# Antibody variants against an ASCH domain-containing protein

The target was an ASCH domain-containing protein.

Target sequence: MKYNMNLNNGPFKSIKNGTKVIELRLNDEKRKLLKVGDEIEFTNRDTNEKLLVDIINLYNYASFDELYKHFDKIEMGYTADEVADPKDMETYYSKEEQEKYGVLGIKIKVKSRR

Starting antibody Fv, numbered sequentially along each chain: VH: QVQLQESGPGLVKPSETLSLTCTVSGFIIKFDRLHWVRQAPGKGLEWLGVINYEGITNYNTPFTSRLTISVDTSKNQFSLKLSSVTAADTAVYYCARSIHDDGYHWGQGTLVTVSS VL: EIVLTQSPDFQSVTPKEKVTITCRASQSIDFDLHWYQQKPDQSPKLLIKHAIRLDSGIPSRFSGSGSGTDFTLTINSLEAEDAATYYCQQVASSLDTFGQGTKLEIK

This is the structural model for those sequences.
């Protein structure tokens, strides 16, 4: 199954170059459809470039506070000089939404480029 | 609760440049897309353009020659300049923020009237 | 360019009725559509995210359905405070686009 998802330029480039391997989302109705072995086509919201990845694994957690304890910040798309703070996600995914849906770490692998 | 606030002159003369600033409560973060949207009196929402944290912009086609959006992450502000305005540019101007493809968090809006 | 066309432009409604508003995209946008409610002199308020996900704090009488090109906002039992203009928005490309709006008025 192939799913479409959107990314800002920064996270998109980090996935494309292989440094970011964990995508972070709310485990909403759309993300609950994802299965290991499915494909995601990411669209860069800023450039319209597309990138095809395989879903290698899916990790469910109760909150981003918990999710952040399980992955290296580089894997999540932070640079070495940044502080990985789960509060960064609260602007867009409230604590209430995280409690209602849970959160998802999506481990991905870039496919052959086209 | 207000997380974004528009500011700027409420009256602009024809042919001049409309200039607005949006102040973000908290911080502009690397995941932000920062938007300007306007609504002429009695009309629908018109998306003007977006800027990301890196300064990459995308403008709605009718505005490419007149619109400039900029961001100052150190001040947690982003701005709109619309040149050569006419009465048709009279509208409520909203700033907004989003992450990736999620829904907008809107400012309160500010009315800008273009009149002599 | 992705164009969103809403239907109807205007509807006069009675409280407690079921109301359906449609939004059609000129090309497939998967689930990349949001619905907003706007009352006079107010900022738009997010109702439905990603075509089907009810935003936090929005009454359960609101629901969204559809994917691809055809989307529907439903109000199952209209309340008087639901009189407003409703907009769909696509977020599938680098340019975000709104539908032209659907105005609901109370009879």
């Amino acid at each position: 199954m192939k799913y479409n998802m959107n990314l800002n330029n920064g996270p998109f480039k980090s996935i494309k170059n292989g440094t970011k391997v964990i995508e972070l989302r709310l485990n909403d109705e759309k993300r609950k459809l994802l299965k290991v072995g499915d494909e995601i086509e990411f669209t860069n919201r800023d450039t319209n470039e597309k990138l095809l990845v395989d879903i290698i694994n899916l990790y469910n957690y109760a909150s981003f506070d918990e999710l952040y304890k399980h992955f290296d910040k580089i894997e999540m798309g932070y640079t070495a000089d940044e502080v990985a703070d789960p509060k960064d996600m609260e602007t867009y995914y409230s604590k209430e939404e995280q409690e209602k849906y849970g959160v998802l770490g999506i481990k991905i692998k870039v496919k052959s480029r086209r | 609760q207000v997380q974004l606030q528009e500011s700027g002159p409420g009256l602009v003369k024809p042919s001049e440049t409309l200039s607005l600033t949006c102040t973000v409560s908290g911080f502009i973060i690397k995941f932000d897309r920062l938007h300007w949207v306007r609504q002429a009196p009695g009309k629908g929402l018109e998306w003007l353009g977006v800027i990301n944290y890196e300064g990459i912009t995308n403008y709605n086609t009718p505005f490419t020659s007149r619109l400039t959006i900029s961001v100052d992450t150190s001040k947690n502000q982003f701005s709109l300049k619309l040149s050569s305005v006419t009465a048709a540019d009279t509208a409520v101007y909203y700033c907004a923020r989003s992450i990736h493809d999620d829904g907008y968090h809107w400012g309160q809006g500010t009315l800008v009237t273009v009149s002599s | 360019e992705i164009v969103l066309t809403q239907s109807p432009d205007f509807q006069s409604v009675t409280p407690k009725e079921k109301v359906t508003i449609t939004c059609r995209a000129s090309q497939s946008i998967d689930f990349d559509l949001h619905w907003y409610q706007q009352k006079p002199d107010q900022s738009p308020k997010l109702l439905i995210k990603h075509a089907i996900r009810l935003d936090s704090g929005i009454p359960s009488r609101f629901s969204g359905s559809g994917s691809g090109t055809d989307f529907t906002l439903t109000i199952n039992s209209l309340e008087a405070e639901d009189a407003a203009t409703y907009y769909c928005q696509q977020v599938a490309s680098s340019l975000d686009t709104f539908g032209q709006g659907t105005k609901l008025e109370i009879k």

All structures, and all gains, losses and neutral effects, were computed rather than measured.

## 1. Heavy-chain I99Y

The first candidate carried I99Y in heavy-chain CDR-H3, where isoleucine had rested against target Y92. The replacement was predicted to favor binding and was carried forward.

The tyrosine contacted target M89, Y92 and Y93 and hydrogen-bonded to the L24 backbone, although heavy-chain R33 lost a hydrogen bond to the target R45 backbone. The larger ring probably filled this largely hydrophobic site better while bringing its hydroxyl to a polar partner.

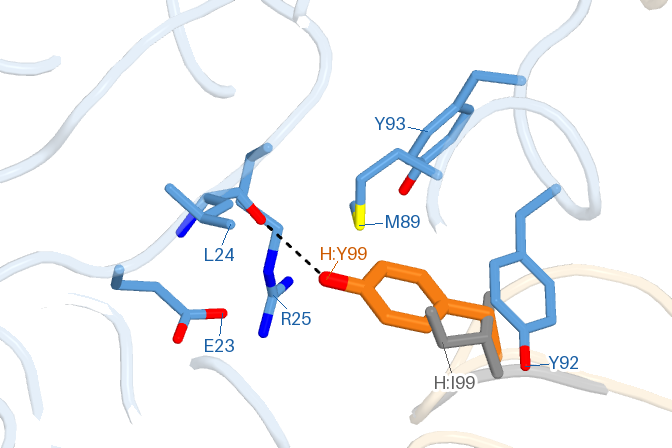
Heavy-chain I99Y, with the old side chain in gray, the new one in orange and target residues, including L24, M89, Y92 and Y93, in blue. These views use one predicted model apiece and draw its polar contacts as dashes; the text follows the consensus of the predictions, so the two can differ.

## 2. Light-chain F31W

Light-chain F31 in CDR-L1 only grazed target K30. For the F31W variant, predicted binding persisted about unchanged, and phenylalanine was retained. Tryptophan lay more fully against the lysine, but that extra contact apparently added little.

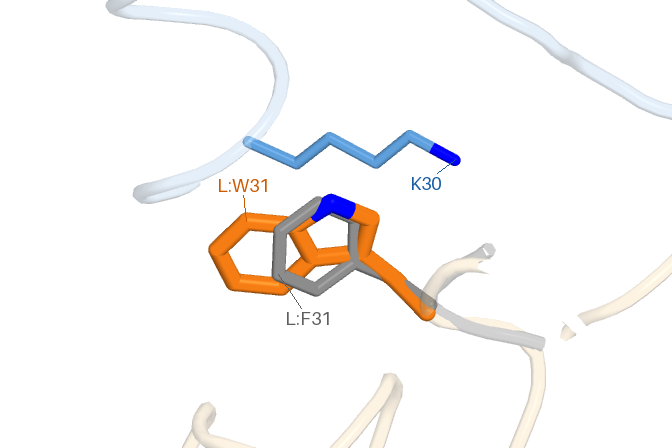
Light-chain F31W beside target K30.

## 3. Light-chain S56N

S56N replaced a light-chain CDR-L2 serine that hydrogen-bonded to target E96. This candidate roughly matched the best design so far in modelled binding and was not kept. Asparagine lost the bond and merely brushed target S94 and E96, suggesting that the bond had contributed little.

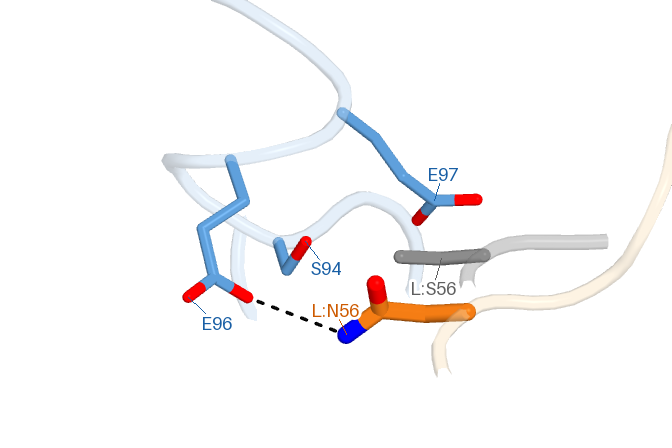
Light-chain S56N near target S94, E96 and E97.

## 4. Light-chain R53V

Light-chain R53 in CDR-L2 lay against target D28 and Y101 and formed a salt bridge with D28. R53V was predicted to favor binding strongly and joined heavy-chain I99Y in the best design so far.

Valine kept both packing partners without the salt bridge. Heavy-chain I29 shifted from target Y92 to T91, while heavy-chain D32 and I56 gained packing against target Y92 and D46, respectively. These contacts did not readily explain so large a gain. One possibility was that a compact side chain cost less to immobilize and strip of water than arginine.

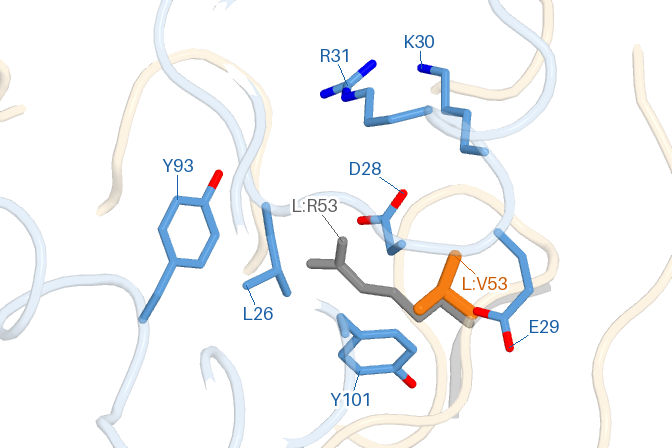
Light-chain R53V among target residues including D28, E29 and Y101.

## 5. Light-chain S56N and D96Q

This candidate combined light-chain S56N, at a serine now resting against target E97, with light-chain D96Q, at a CDR-L3 aspartate salt-bridged to target R45. Predicted binding deteriorated sharply, and both replacements were dropped.

The asparagine still touched target E97, whereas the glutamine had no stable target contact. Heavy-chain K30 also lost packing against target Y78 and E82. Because S56N had been neutral on an earlier design, the missing salt bridge was the likelier cause, although D96Q was not tested alone.

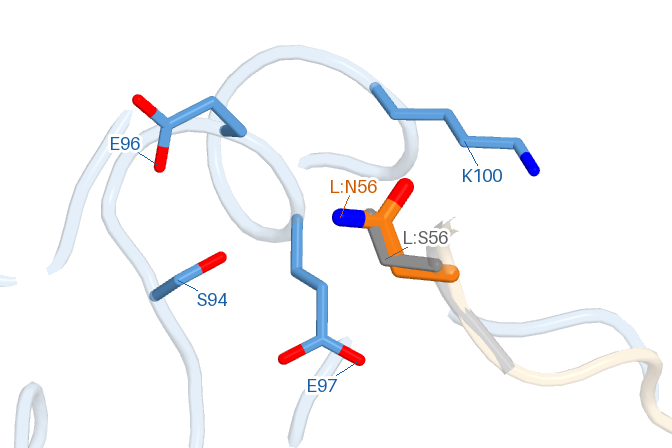
Light-chain S56N with target S94, E96, E97 and K100.

## 6. Light-chain F31M and S94T

Light-chain F31 by now packed against target K30, while light-chain S94 in CDR-L3 scarcely reached target R45, D46 and N48. Carrying F31M and S94T, the antibody outperformed the best design so far in computed binding, and both replacements were adopted.

Methionine preserved the lysine contact, and threonine settled against target D46, T47 and N48. Heavy-chain E54 gained a hydrogen bond to the target G10 backbone, while heavy-chain V2 lost contact with target T91. Threonine's extra methyl group may have improved the fit, but neither replacement could be credited separately.

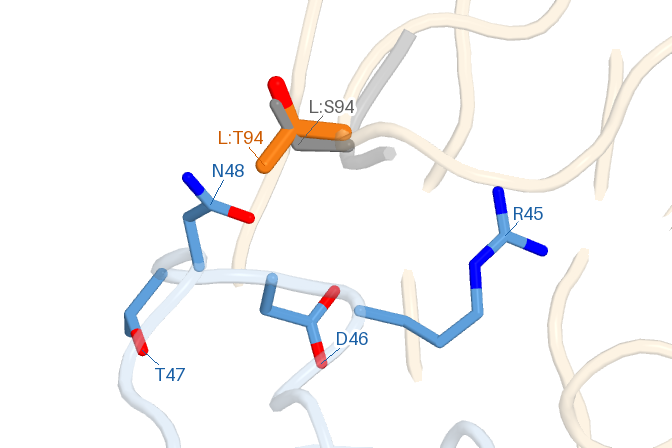
Light-chain S94T beside target R45, D46, T47 and N48.

## 7. Light-chain L54F

Light-chain L54 in CDR-L2 hydrogen-bonded to target Y101 through its own backbone. L54F had an essentially neutral influence on predicted binding and was set aside. The bond remained, consistent with an interaction that depended little on the side chain.

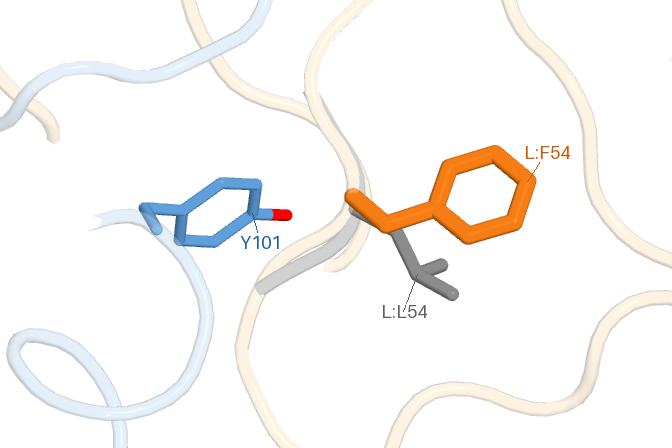
Light-chain L54F next to target Y101.

## 8. Heavy-chain D32Y and I56F

Heavy-chain D32 in CDR-H1 touched target Y92 and hydrogen-bonded to it through both backbone and side chain. Heavy-chain I56 in CDR-H2 contacted target N9 and D46. For the variant combining D32Y and I56F, modelled binding deteriorated greatly, and neither was kept.

The tyrosine still touched target Y92 but hydrogen-bonded to T91 instead, and the phenylalanine only skimmed target D46. Nearby, heavy-chain I29 lost contact with target D88 and T91, and heavy-chain K30 lost its bond to the target G77 backbone. Either ring could have disturbed the fit.

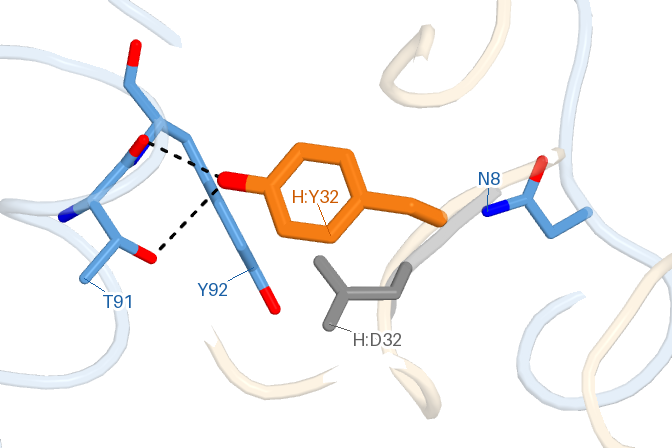
Heavy-chain D32Y with target N8, T91 and Y92.

## 9. Heavy-chain H105F and light-chain V91Q

Heavy-chain H105 in CDR-H3 lay against target Y92 and hydrogen-bonded to its backbone. The backbone of light-chain V91 in CDR-L3 bonded to target R45. With H105F and V91Q, the candidate was predicted to bind less well than the best design so far and was discarded.

Phenylalanine preserved the packing but lacked histidine's hydrogen-bonding nitrogens, while glutamine kept the backbone bond. Contacts around target T91 also rearranged. The lost hydrogen bond, the loss of valine's shape, or both may have been responsible.

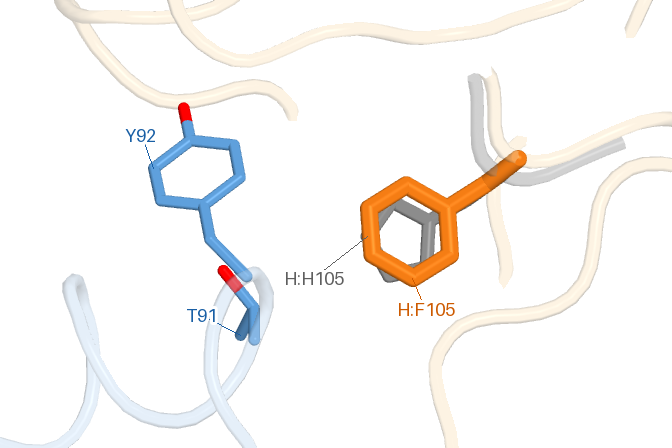
Heavy-chain H105F beside target T91 and Y92.

## 10. Heavy-chain D32Y

Here D32Y alone replaced the heavy-chain aspartate that hydrogen-bonded to target Y92. It was predicted to disfavor binding strongly, so aspartate stayed.

As in candidate 8, hydrogen bonding moved to target T91, and heavy-chain I29 and K30 lost the same contacts. D32Y thus sufficed for a large loss, leaving the effect of heavy-chain I56F unresolved. The aspartate probably helped hold CDR-H1 in position against the target.

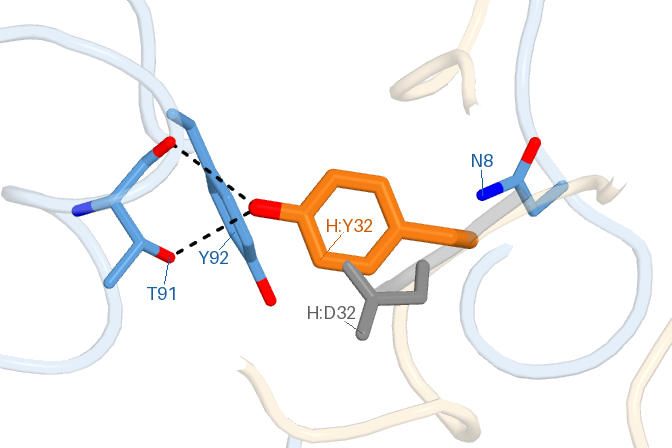
Heavy-chain D32Y near target N8, T91 and Y92.

## 11. Heavy-chain D102W and light-chain I52K

Heavy-chain D102 in CDR-H3 touched and hydrogen-bonded to target Y93, and light-chain I52 in CDR-L2 rested against target E29. With D102W and I52K together, computed binding fell steeply, and the pair was rejected.

Tryptophan contacted target L26 and Y93 without the hydrogen bond. Lysine hardly reached target E29 and formed no salt bridge despite its opposite charge. Losing either the polar bond or isoleucine's packing could have outweighed the contacts gained.

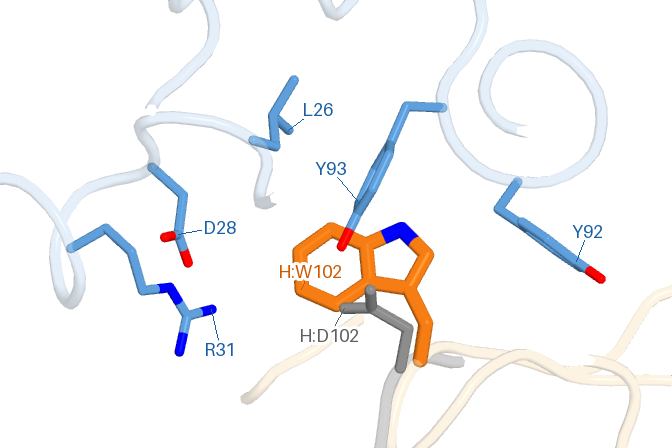
Heavy-chain D102W among target L26, D28, R31, Y92 and Y93.

## 12. Heavy-chain D101E

Heavy-chain D101 in CDR-H3 formed salt bridges with target R25 and R31, and contacted target N6 with hydrogen bonds to its backbone and side chain. The D101E candidate about equalled the best design so far in predicted binding and was not adopted.

Of these interactions, glutamate lost only the bond to the asparagine side chain, while heavy-chain H100 gained packing against that residue. Retaining the negative charge probably made the extra length tolerable.

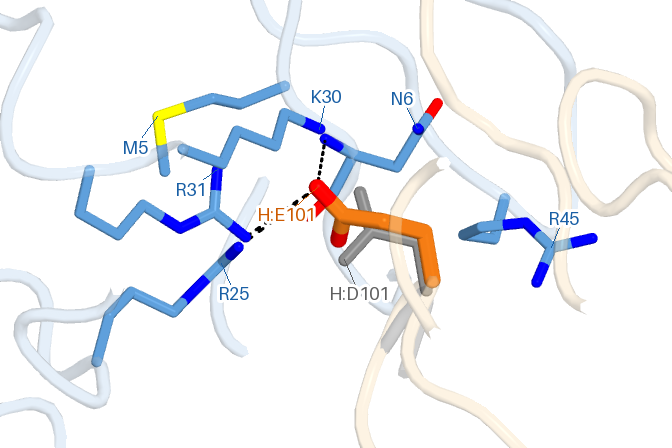
Heavy-chain D101E with target residues including N6, R25 and R31.

## 13. Heavy-chain N58R and Y99K

Heavy-chain N58 in CDR-H2 hydrogen-bonded to the target D46 backbone. Heavy-chain Y99 bonded to the target L24 backbone and sat against M89, Y92 and Y93. Together, N58R and Y99K were predicted to disfavor binding, and neither was retained.

Both new residues kept those contacts, and lysine added a hydrogen bond to target Y93. However, its positive charge lay close to target R25. Repulsion and loss of the aromatic ring were plausible causes, though N58R may have contributed.

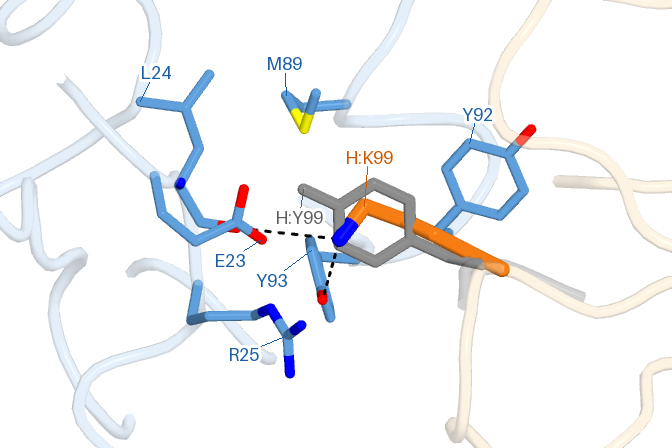
Heavy-chain Y99K among target residues including L24, R25, M89, Y92 and Y93.

## 14. Heavy-chain D32S

D32S shortened the heavy-chain residue that packed against and hydrogen-bonded to target Y92. For this variant, expected binding deteriorated greatly, and aspartate was kept.

Serine retained a side-chain hydrogen bond but lost the backbone bond and packing. Heavy-chain I29 and K30 shed the same contacts as with D32Y. Similar losses with smaller and larger residues suggested a need for aspartate's particular geometry or charge.

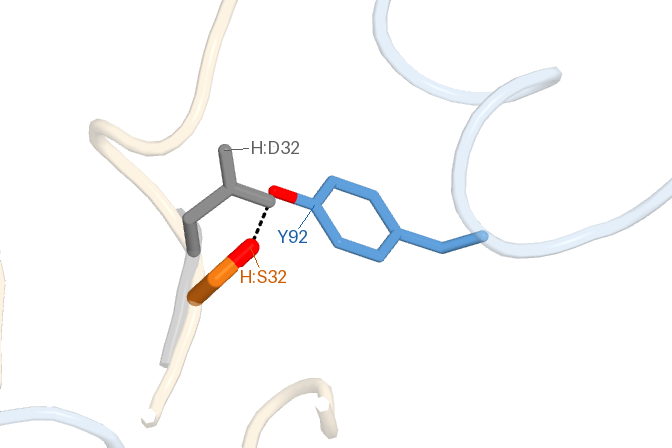
Heavy-chain D32S next to target Y92.

## 15. Light-chain V91S

V91S replaced the light-chain valine whose backbone hydrogen-bonded to target R45. This candidate underperformed the best design so far in modelled binding and was dropped.

The bond persisted, so direct contacts did not explain the decline. Distant contacts shifted, including loss of the bond between heavy-chain E54 and target G10, as in candidate 9. Valine may have supported the antibody's binding surface better than a polar residue could.

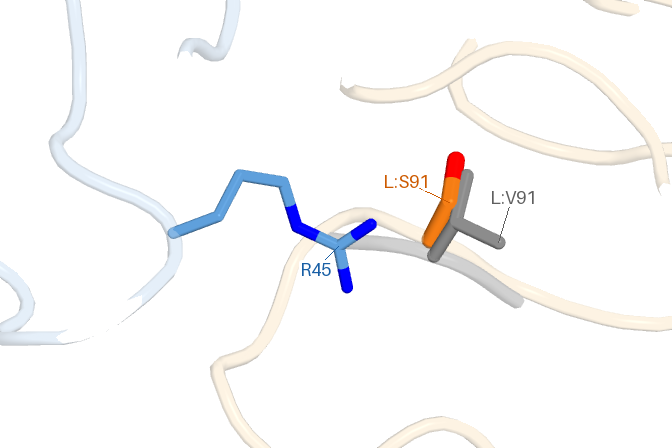
Light-chain V91S beside target R45.

## Overall best design

Candidate 6 ranked best, combining heavy-chain I99Y with light-chain F31M, R53V and S94T. Its interface was modelled with confidence, and its predicted binding was far better than that of the starting antibody.

Final sequence: VH: QVQLQESGPGLVKPSETLSLTCTVSGFIIKFDRLHWVRQAPGKGLEWLGVINYEGITNYNTPFTSRLTISVDTSKNQFSLKLSSVTAADTAVYYCARSYHDDGYHWGQGTLVTVSS VL: EIVLTQSPDFQSVTPKEKVTITCRASQSIDMDLHWYQQKPDQSPKLLIKHAIVLDSGIPSRFSGSGSGTDFTLTINSLEAEDAATYYCQQVASTLDTFGQGTKLEIK

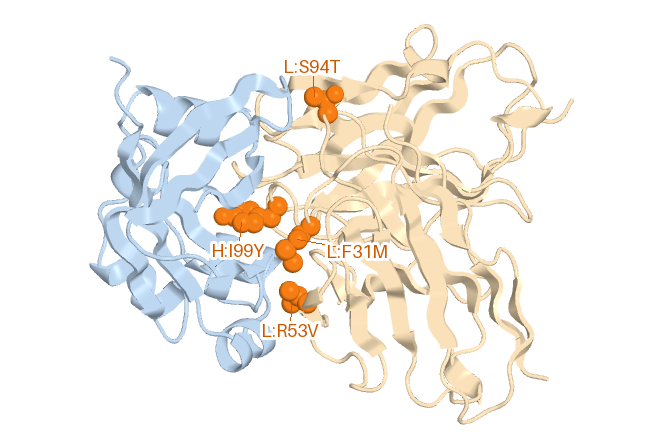
The final complex, with the target in pale blue, the antibody in pale orange and side chains differing from the start as orange spheres.

## What the predictions favored

Around target M89, Y92 and Y93, the predictions favored tyrosine at heavy-chain 99, combining an aromatic surface with a polar tip, and aspartate at heavy-chain 32. Hydrogen-bonding heavy-chain D102 and H105 also appeared worth keeping, although each was changed only in a pair. Target arginines were met by acidic residues: aspartate or glutamate at heavy-chain 101 for R25 and R31, and aspartate at light-chain 96 for R45.

In the light chain, predicted binding was better with compact, nonpolar valine at 53 and 91, and with methionine at 31 combined with threonine at 94. Larger rings at light-chain 31 or 54, or asparagine at light-chain 56, offered no clear gain.

The predictions argued against tyrosine or serine at heavy-chain 32 and serine at light-chain 91. Less directly, paired replacements warned against neutralizing light-chain D96, exchanging light-chain I52 for lysine, or placing a positive charge at heavy-chain 99 beside target R25.